# Mutations in a nanobody designed against a Pseudomonas SMI1/KNR4 family protein

Target sequence: MSREFFKSIAGEEFFCVGSDILGYSLEDLERIERLYDVRISGQLKSFLLEMGRSDGGLIGDSIIQLYRPSWRIRAHLLFQVDFFSQMQESGNYVFLNKPFVLAWISETQYYFVQTLLADDAIYHYDSNVESVVKTRWDICCFMKSLVSERVGDMKVGVVGNLLEI

Starting nanobody (VHH) sequence: EVQLVESGGGVVQPGRSLRLSCAASGFTLSDYAVHWVRQAPGKGLEWIGNIKDNGKTNYNPSLKSLVTISRDDSTNTLYLQMNSLRAEDTAIYYCARREPKDPDTHYWGKGTLVTVSS

The target was an SMI1/KNR4 family protein from Pseudomonas. The site was mostly helical, with hydrophobic Leu77, Leu78, Phe79, Val81 and Phe84 lying among polar Arg74, Asp82, Ser85, Gln88 and Glu89. The target's Trp71, in a loop, and Trp104, in a strand, extended this surface. The nanobody met it with framework residues and all three complementarity-determining loops (CDR1 to CDR3). Numbering is sequential along each chain and follows no antibody scheme.

All structures and outcomes were computed rather than measured, with each effect on binding judged from how a structure prediction model rated the interface. Each round mutated the best nanobody so far, called the parent, and was compared with it.

1. Arg98 in CDR3, which lay against the target's Leu78 and Phe79 and formed a salt bridge with Asp82, was mutated to Phe. The variant ranked about level with the parent and was not kept. The ring packed against all three residues, but the salt bridge was gone, as was a hydrogen bond from the nanobody's His35 to Asp82. Aromatic packing may have offset the lost polar contacts.

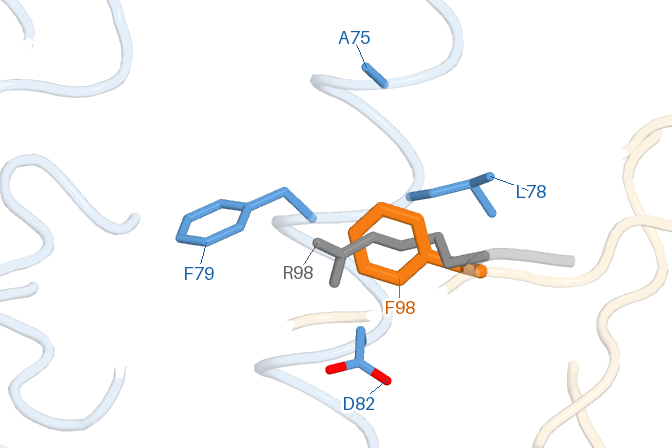
Arg98 to Phe, with the old side chain in gray, the new one in orange, and target residues Ala75, Leu78, Phe79 and Asp82 in blue. Here and below, any dashes link polar atoms that lie close in one sampled model; the text follows the consensus of the predictions, so the two can differ.

2. His35 to Ile changed a CDR1 residue that touched the target's Leu78 and hydrogen-bonded to Asp82. Predicted affinity fell sharply, and His35 stayed. The variant could not be placed reliably on the target, so its contacts were uncertain. A branched, nonpolar side chain may have been a poor neighbor for the Asp82 carboxylate, which is costly to bury without a polar partner.

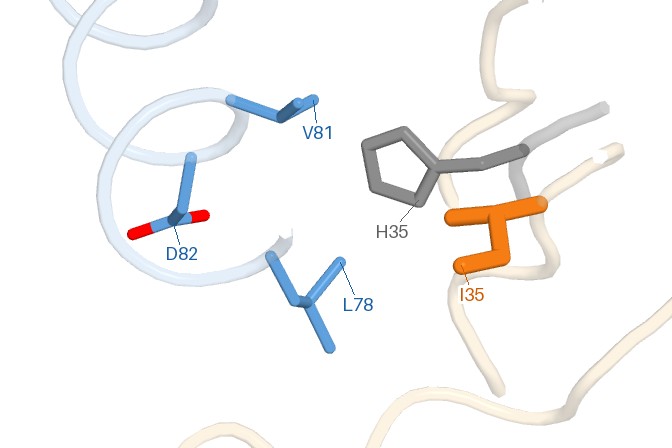
His35 to Ile, shown with target residues Leu78, Val81 and Asp82.

3. His35 to Met put a flexible, unbranched side chain at the same spot beside the target's Leu78 and Asp82. It greatly underperformed the parent in silico and was dropped. No dependable binding pose emerged. Since two differently shaped hydrophobic residues fared alike, the position probably depended on histidine's polarity, its flat ring, or both.

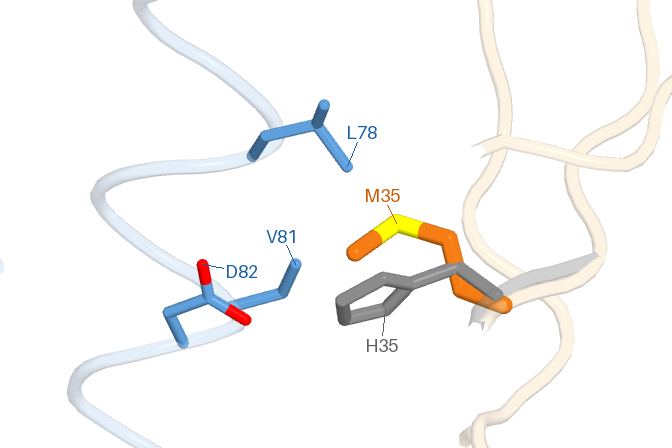
His35 to Met, laid onto the parent's pose, with target residues Leu78, Val81 and Asp82.

4. Lys52 in CDR2, the salt-bridge partner of the target's Glu89, was mutated to Arg. This variant ranked higher and became the parent. Arg52 formed a salt bridge with the target's Asp82 and a hydrogen bond to Ser85, while the nanobody's His35 lost its hydrogen bond to Asp82. The charge was unchanged, so the gain likely came from the broad guanidinium group, which can engage neighboring polar residues at once.

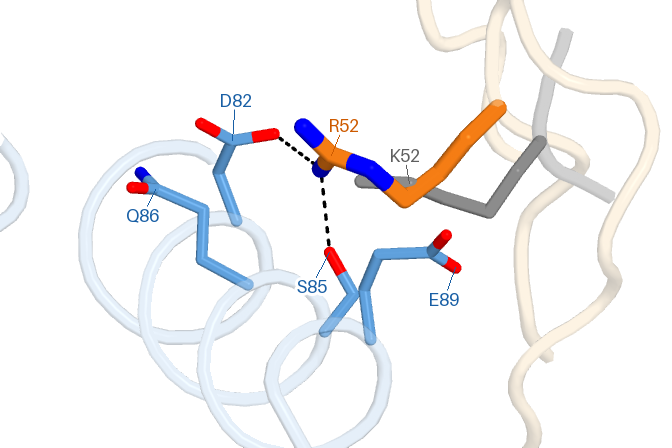
Lys52 to Arg among target residues Asp82, Ser85, Gln86 and Glu89.

5. Asn54 to Asp altered a CDR2 residue that hydrogen-bonded to the target's Glu89. The mutation was computed to be unfavorable and was not carried forward. Aspartate has nearly the shape of asparagine, but it placed a negative charge close to that of Glu89, making repulsion the likely cause.

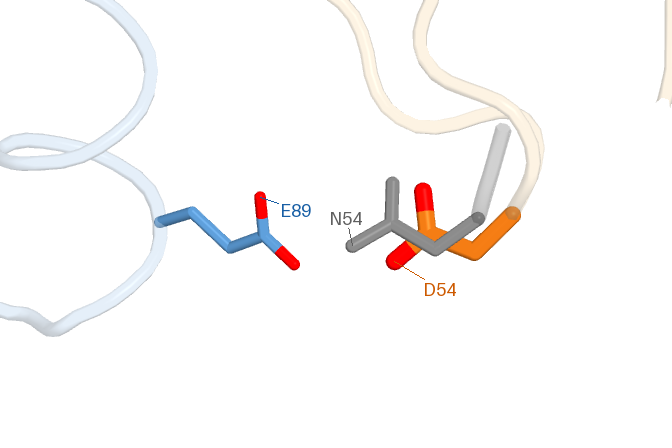
Asn54 to Asp, next to the target's Glu89.

6. Asn54 to Gly removed the side chain that bonded to the target's Glu89. Predicted affinity was essentially unchanged, and the parent stood. Glycine made no lasting contact with the target. Read with round 5, this suggested that the hydrogen bond was worth little and that aspartate had suffered mainly for its charge.

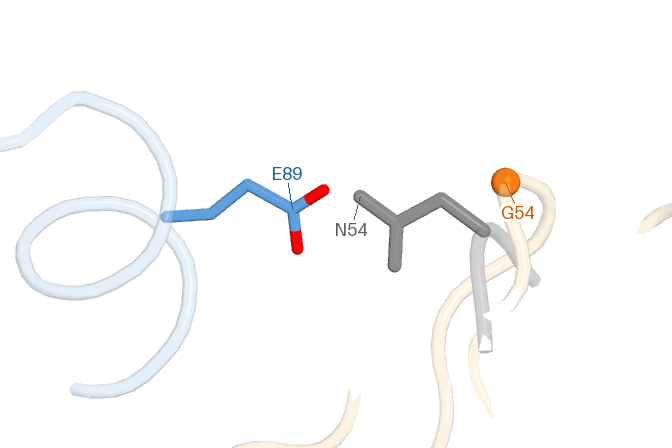
Asn54 to Gly, with the target's Glu89 drawn.

7. This round combined His35 to Met with Asn58 to Leu. In the parent, His35 rested against the target's Leu78 and Asp82, and Asn58 in CDR2 against Ser85 and Gln88. The double mutant ranked far lower, and neither change was kept. Its position on the target was uncertain. Met35 alone had done similar damage in round 3 and could account for the result, leaving the effect of Leu58 unknown.

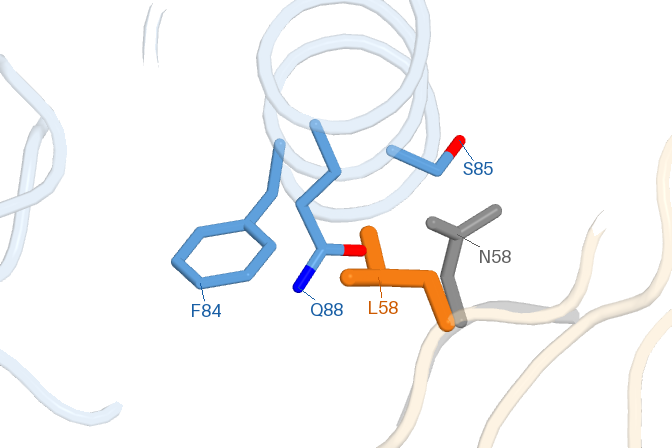
Asn58 to Leu, laid onto the parent's pose, with target residues Phe84, Ser85 and Gln88.

8. His106 in CDR3, which contacted the target's Arg74 and Ala75, was mutated to Glu. Predicted affinity rose markedly, and the variant became the parent. Glu106 packed against the target's Ala75 and Leu78. An acidic side chain may have suited the positive surroundings of Arg74, although no salt bridge appeared and the contacts alone did not explain so large a gain.

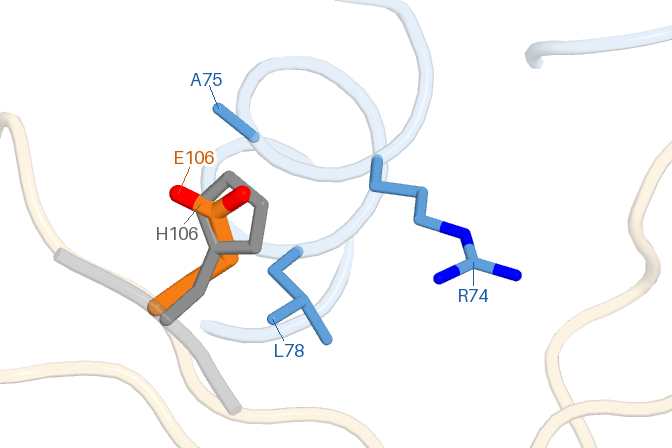
His106 to Glu beside target residues Arg74, Ala75 and Leu78.

9. Tyr59 to Leu changed a CDR2 residue that made a backbone hydrogen bond with the target's Gln88. The variant underperformed in silico and was set aside. The backbone bond survived, so the direct contacts offered no explanation. The tyrosine ring may instead have supported the nanobody's own structure around CDR2.

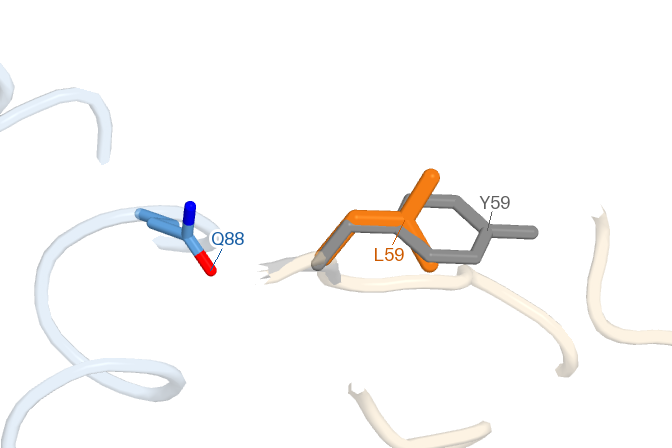
Tyr59 to Leu, shown with the target's Gln88.

10. Tyr59 to Glu placed a charged side chain at that same backbone contact with the target's Gln88. It ranked lower, and Tyr59 was retained. Again the hydrogen bond persisted. That both a hydrophobic and an acidic replacement lost ground hinted at a role for tyrosine itself, perhaps in holding the backbone in position.

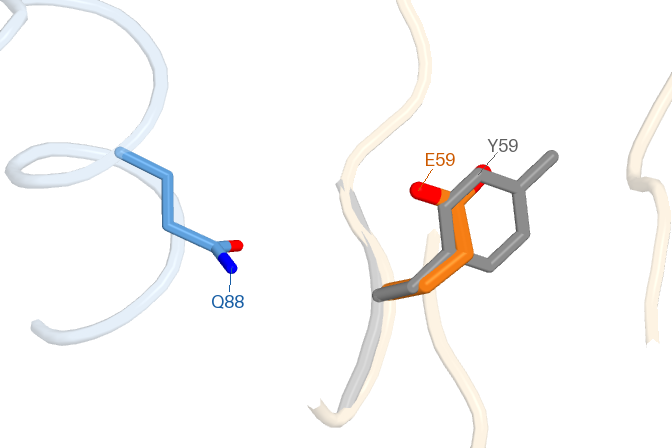
Tyr59 to Glu, near the target's Gln88.

11. Two CDR3 mutations came together, Ala96 to Lys and Pro103 to Ser. Ala96 touched the target's Leu78, while Pro103 lay against the target's Trp104 and made a backbone hydrogen bond with Trp71. The pair was computed to be strongly unfavorable and was discarded. The model found no convincing arrangement of the complex. Lysine may have crowded Leu78, or serine may have loosened the loop, but the two effects could not be separated.

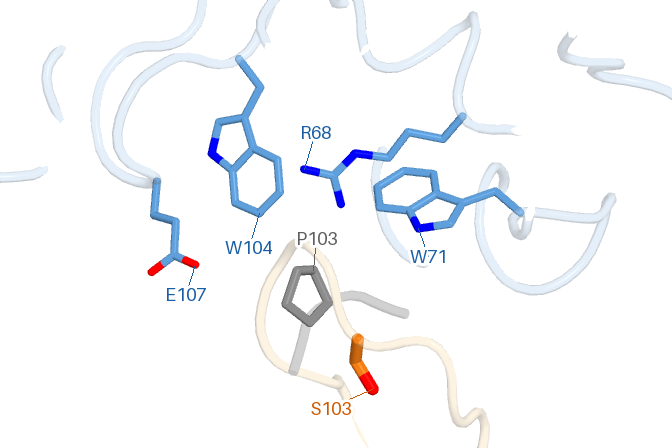
Pro103 to Ser, laid onto the parent's pose, with target residues Arg68, Trp71, Trp104 and Glu107.

12. Pro103 to Leu changed only the residue that met the target's Trp71 and Trp104. Predicted affinity fell steeply, so proline stayed. Leucine preserved both contacts, though the nanobody's Arg98 no longer packed against the target's Asp82. Proline restricts backbone rotation, and the change elsewhere in CDR3 suggested that it had helped set the shape of the whole loop.

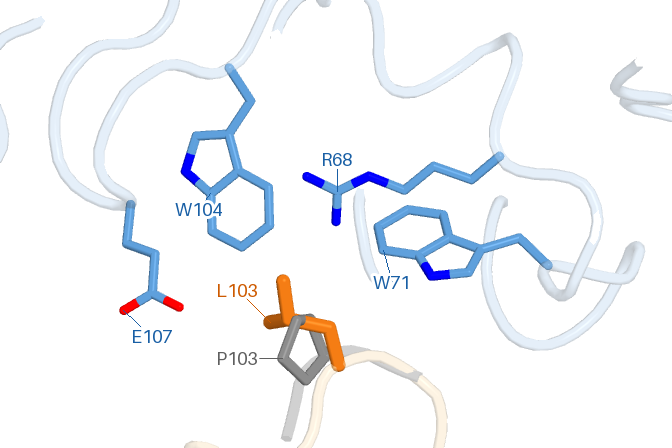
Pro103 to Leu among target residues Arg68, Trp71, Trp104 and Glu107.

13. Asn58, which sat against the target's Ser85 and Gln88, was mutated to His. The variant outperformed the parent in silico and replaced it. His58 kept those contacts and also reached the target's Glu89, adding packing and a hydrogen bond. Nearby, the nanobody's Lys56 went from touching Glu89 to forming a salt bridge with it. Its Arg52, which in the parent's model had paired with Glu89, gave up that bridge and regained a hydrogen bond to Ser85. The benefit probably reflected this rearranged polar network as well as histidine's reach.

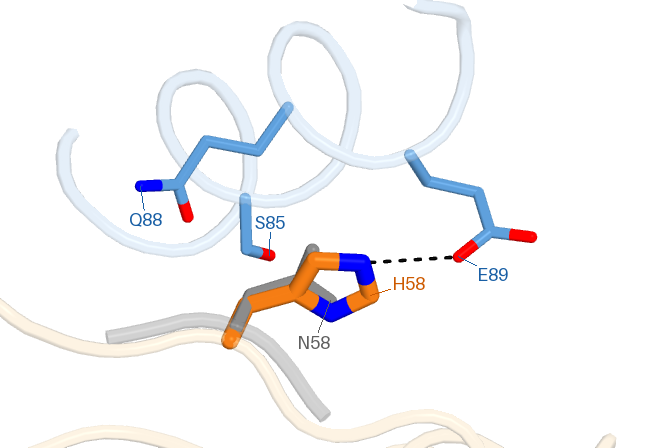
Asn58 to His, with target residues Ser85, Gln88 and Glu89.

14. Ala33 to Val was paired with Glu106 to Asp. Ala33 in CDR1 only grazed the target's Asp82, and Glu106 contacted Ala75 and Leu78 on the target helix. The combination ranked higher, and both mutations passed into the parent. Val33 remained at the margin of Asp82, while Asp106 kept only the Leu78 contact. The shorter acid may have fitted more easily, but this round alone could not credit either mutation.

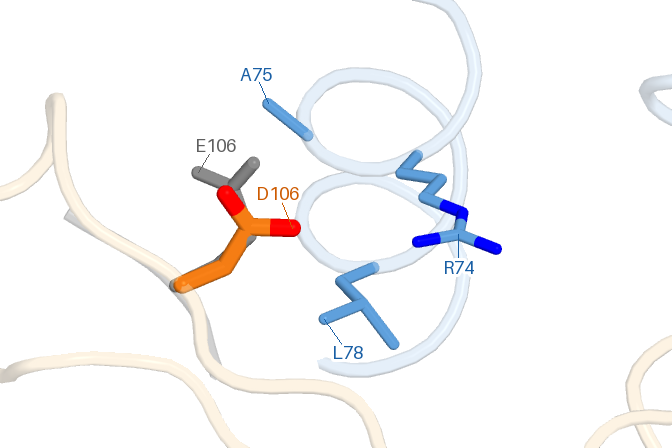
Glu106 to Asp, shown with target residues Arg74, Ala75 and Leu78.

15. Asp106 to Glu lengthened the acid lying against the target's Leu78, with Val33 left in place. This was computed to be unfavorable, and Asp106 was retained. Glutamate regained its contact with the target's Ala75, so more contact did not mean a better rank. The comparison isolated a preference for aspartate, perhaps because a shorter side chain holds its charge more precisely. Any contribution from Val33 remained unclear.

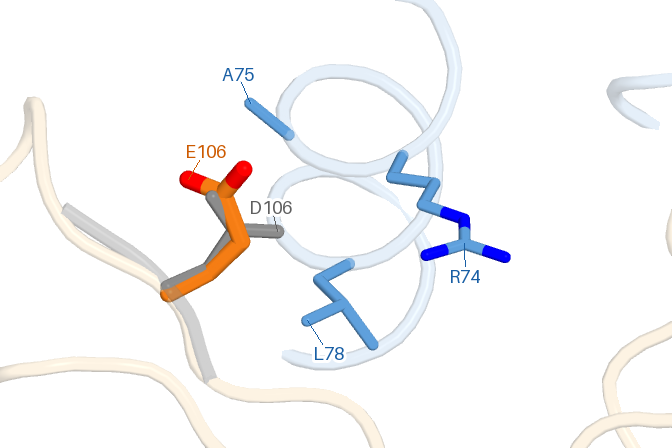
Asp106 to Glu beside target residues Arg74, Ala75 and Leu78.

16. His58 to Gln replaced the ring that touched the target's Ser85, Gln88 and Glu89 and hydrogen-bonded to the last of these. The variant ranked far below the parent and was dropped. No trustworthy pose was obtained. Glutamine can also donate hydrogen bonds, so polarity alone was apparently insufficient, and its flexible chain may have fitted less well than the more compact histidine or asparagine.

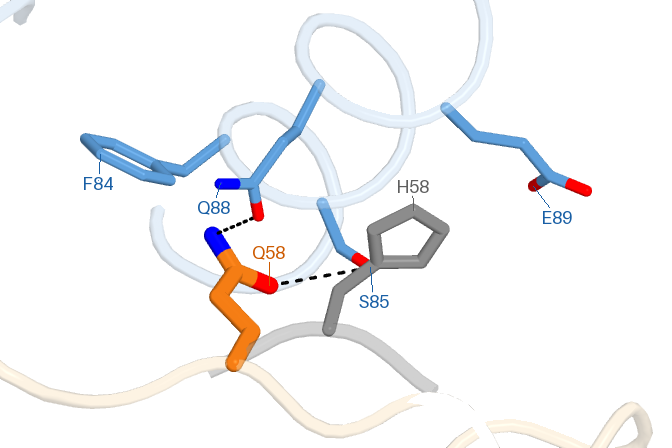
His58 to Gln, with target residues Phe84, Ser85, Gln88 and Glu89.

17. Asn50 in CDR2, which hydrogen-bonded to the target's Ser85, was mutated to Phe. It underperformed in silico by a wide margin, and Asn50 stayed. The model could not settle on a binding mode. Phenylalanine cannot make that side-chain hydrogen bond, and its bulk probably kept the target helix from seating.

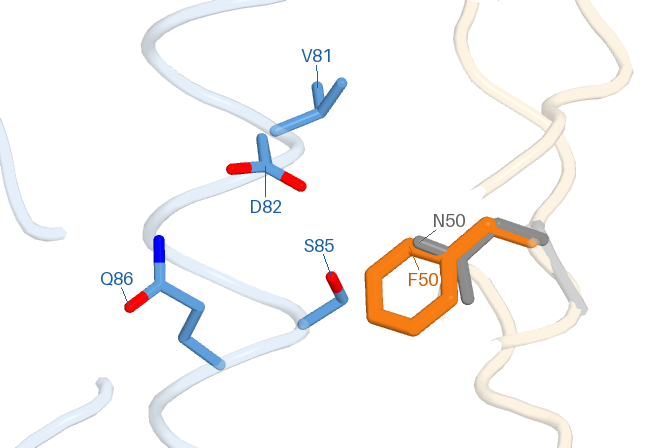
Asn50 to Phe, laid onto the parent's pose, with target residues Val81, Asp82, Ser85 and Gln86.

18. Ala96 to Leu enlarged the small side chain that met the target's Leu78. Predicted affinity fell greatly, and the parent was kept. The complex could no longer be modelled with confidence. Although leucine matched the hydrophobic character of Leu78, there was probably little room beyond a methyl group, a reading also consistent with the Lys96 variant in round 11.

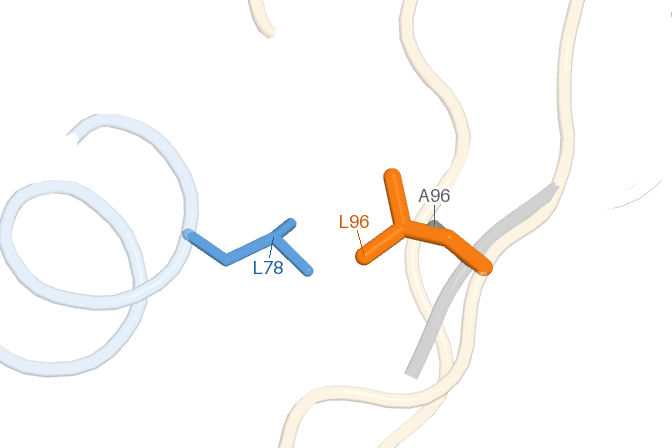
Ala96 to Leu, laid onto the parent's pose, with the target's Leu78.

The best design overall came from round 14. It differed from the start by Ala33 to Val, Lys52 to Arg, Asn58 to His and His106 to Asp. It ranked far higher than the starting nanobody, and its interface was predicted with confidence.

Final nanobody sequence: EVQLVESGGGVVQPGRSLRLSCAASGFTLSDYVVHWVRQAPGKGLEWIGNIRDNGKTHYNPSLKSLVTISRDDSTNTLYLQMNSLRAEDTAIYYCARREPKDPDTDYWGKGTLVTVSS

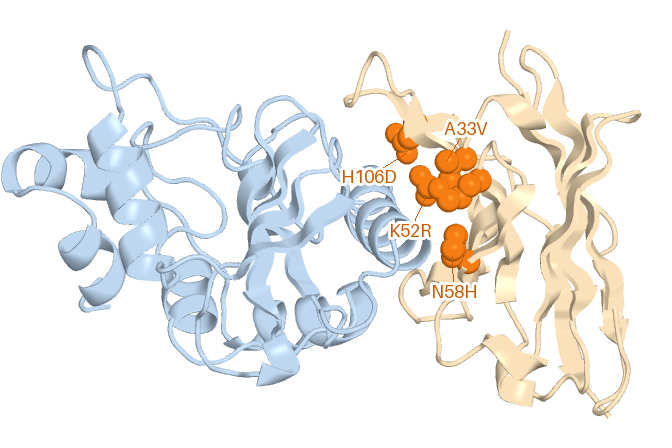
The whole final complex, with the target in pale blue, the nanobody in pale orange, and the side chains that differ from the start as orange spheres.

Along the target's polar stretch from Asp82 to Glu89, the predictions favored a CDR2 rich in hydrogen-bond donors and positive charge, with Arg at 52, His at 58 and a small polar Asn at 50. Around the target's Leu78, they favored His at nanobody position 35, a small Ala at 96 and an acid at 106, preferably Asp. Framework residues Leu45, Trp47 and Trp108 also packed against the helix, though they were never varied. Pro103, beside the target's two tryptophans, and Tyr59 were best left in place, possibly because they shaped the nanobody's loops. Position 98 accepted either Arg or Phe, and position 54 either Asn or Gly. The changes to avoid, by these predictions, were added bulk at 50 or 96, aliphatic replacements at 35, Gln at 58, and a negative charge at 54 facing the target's Glu89.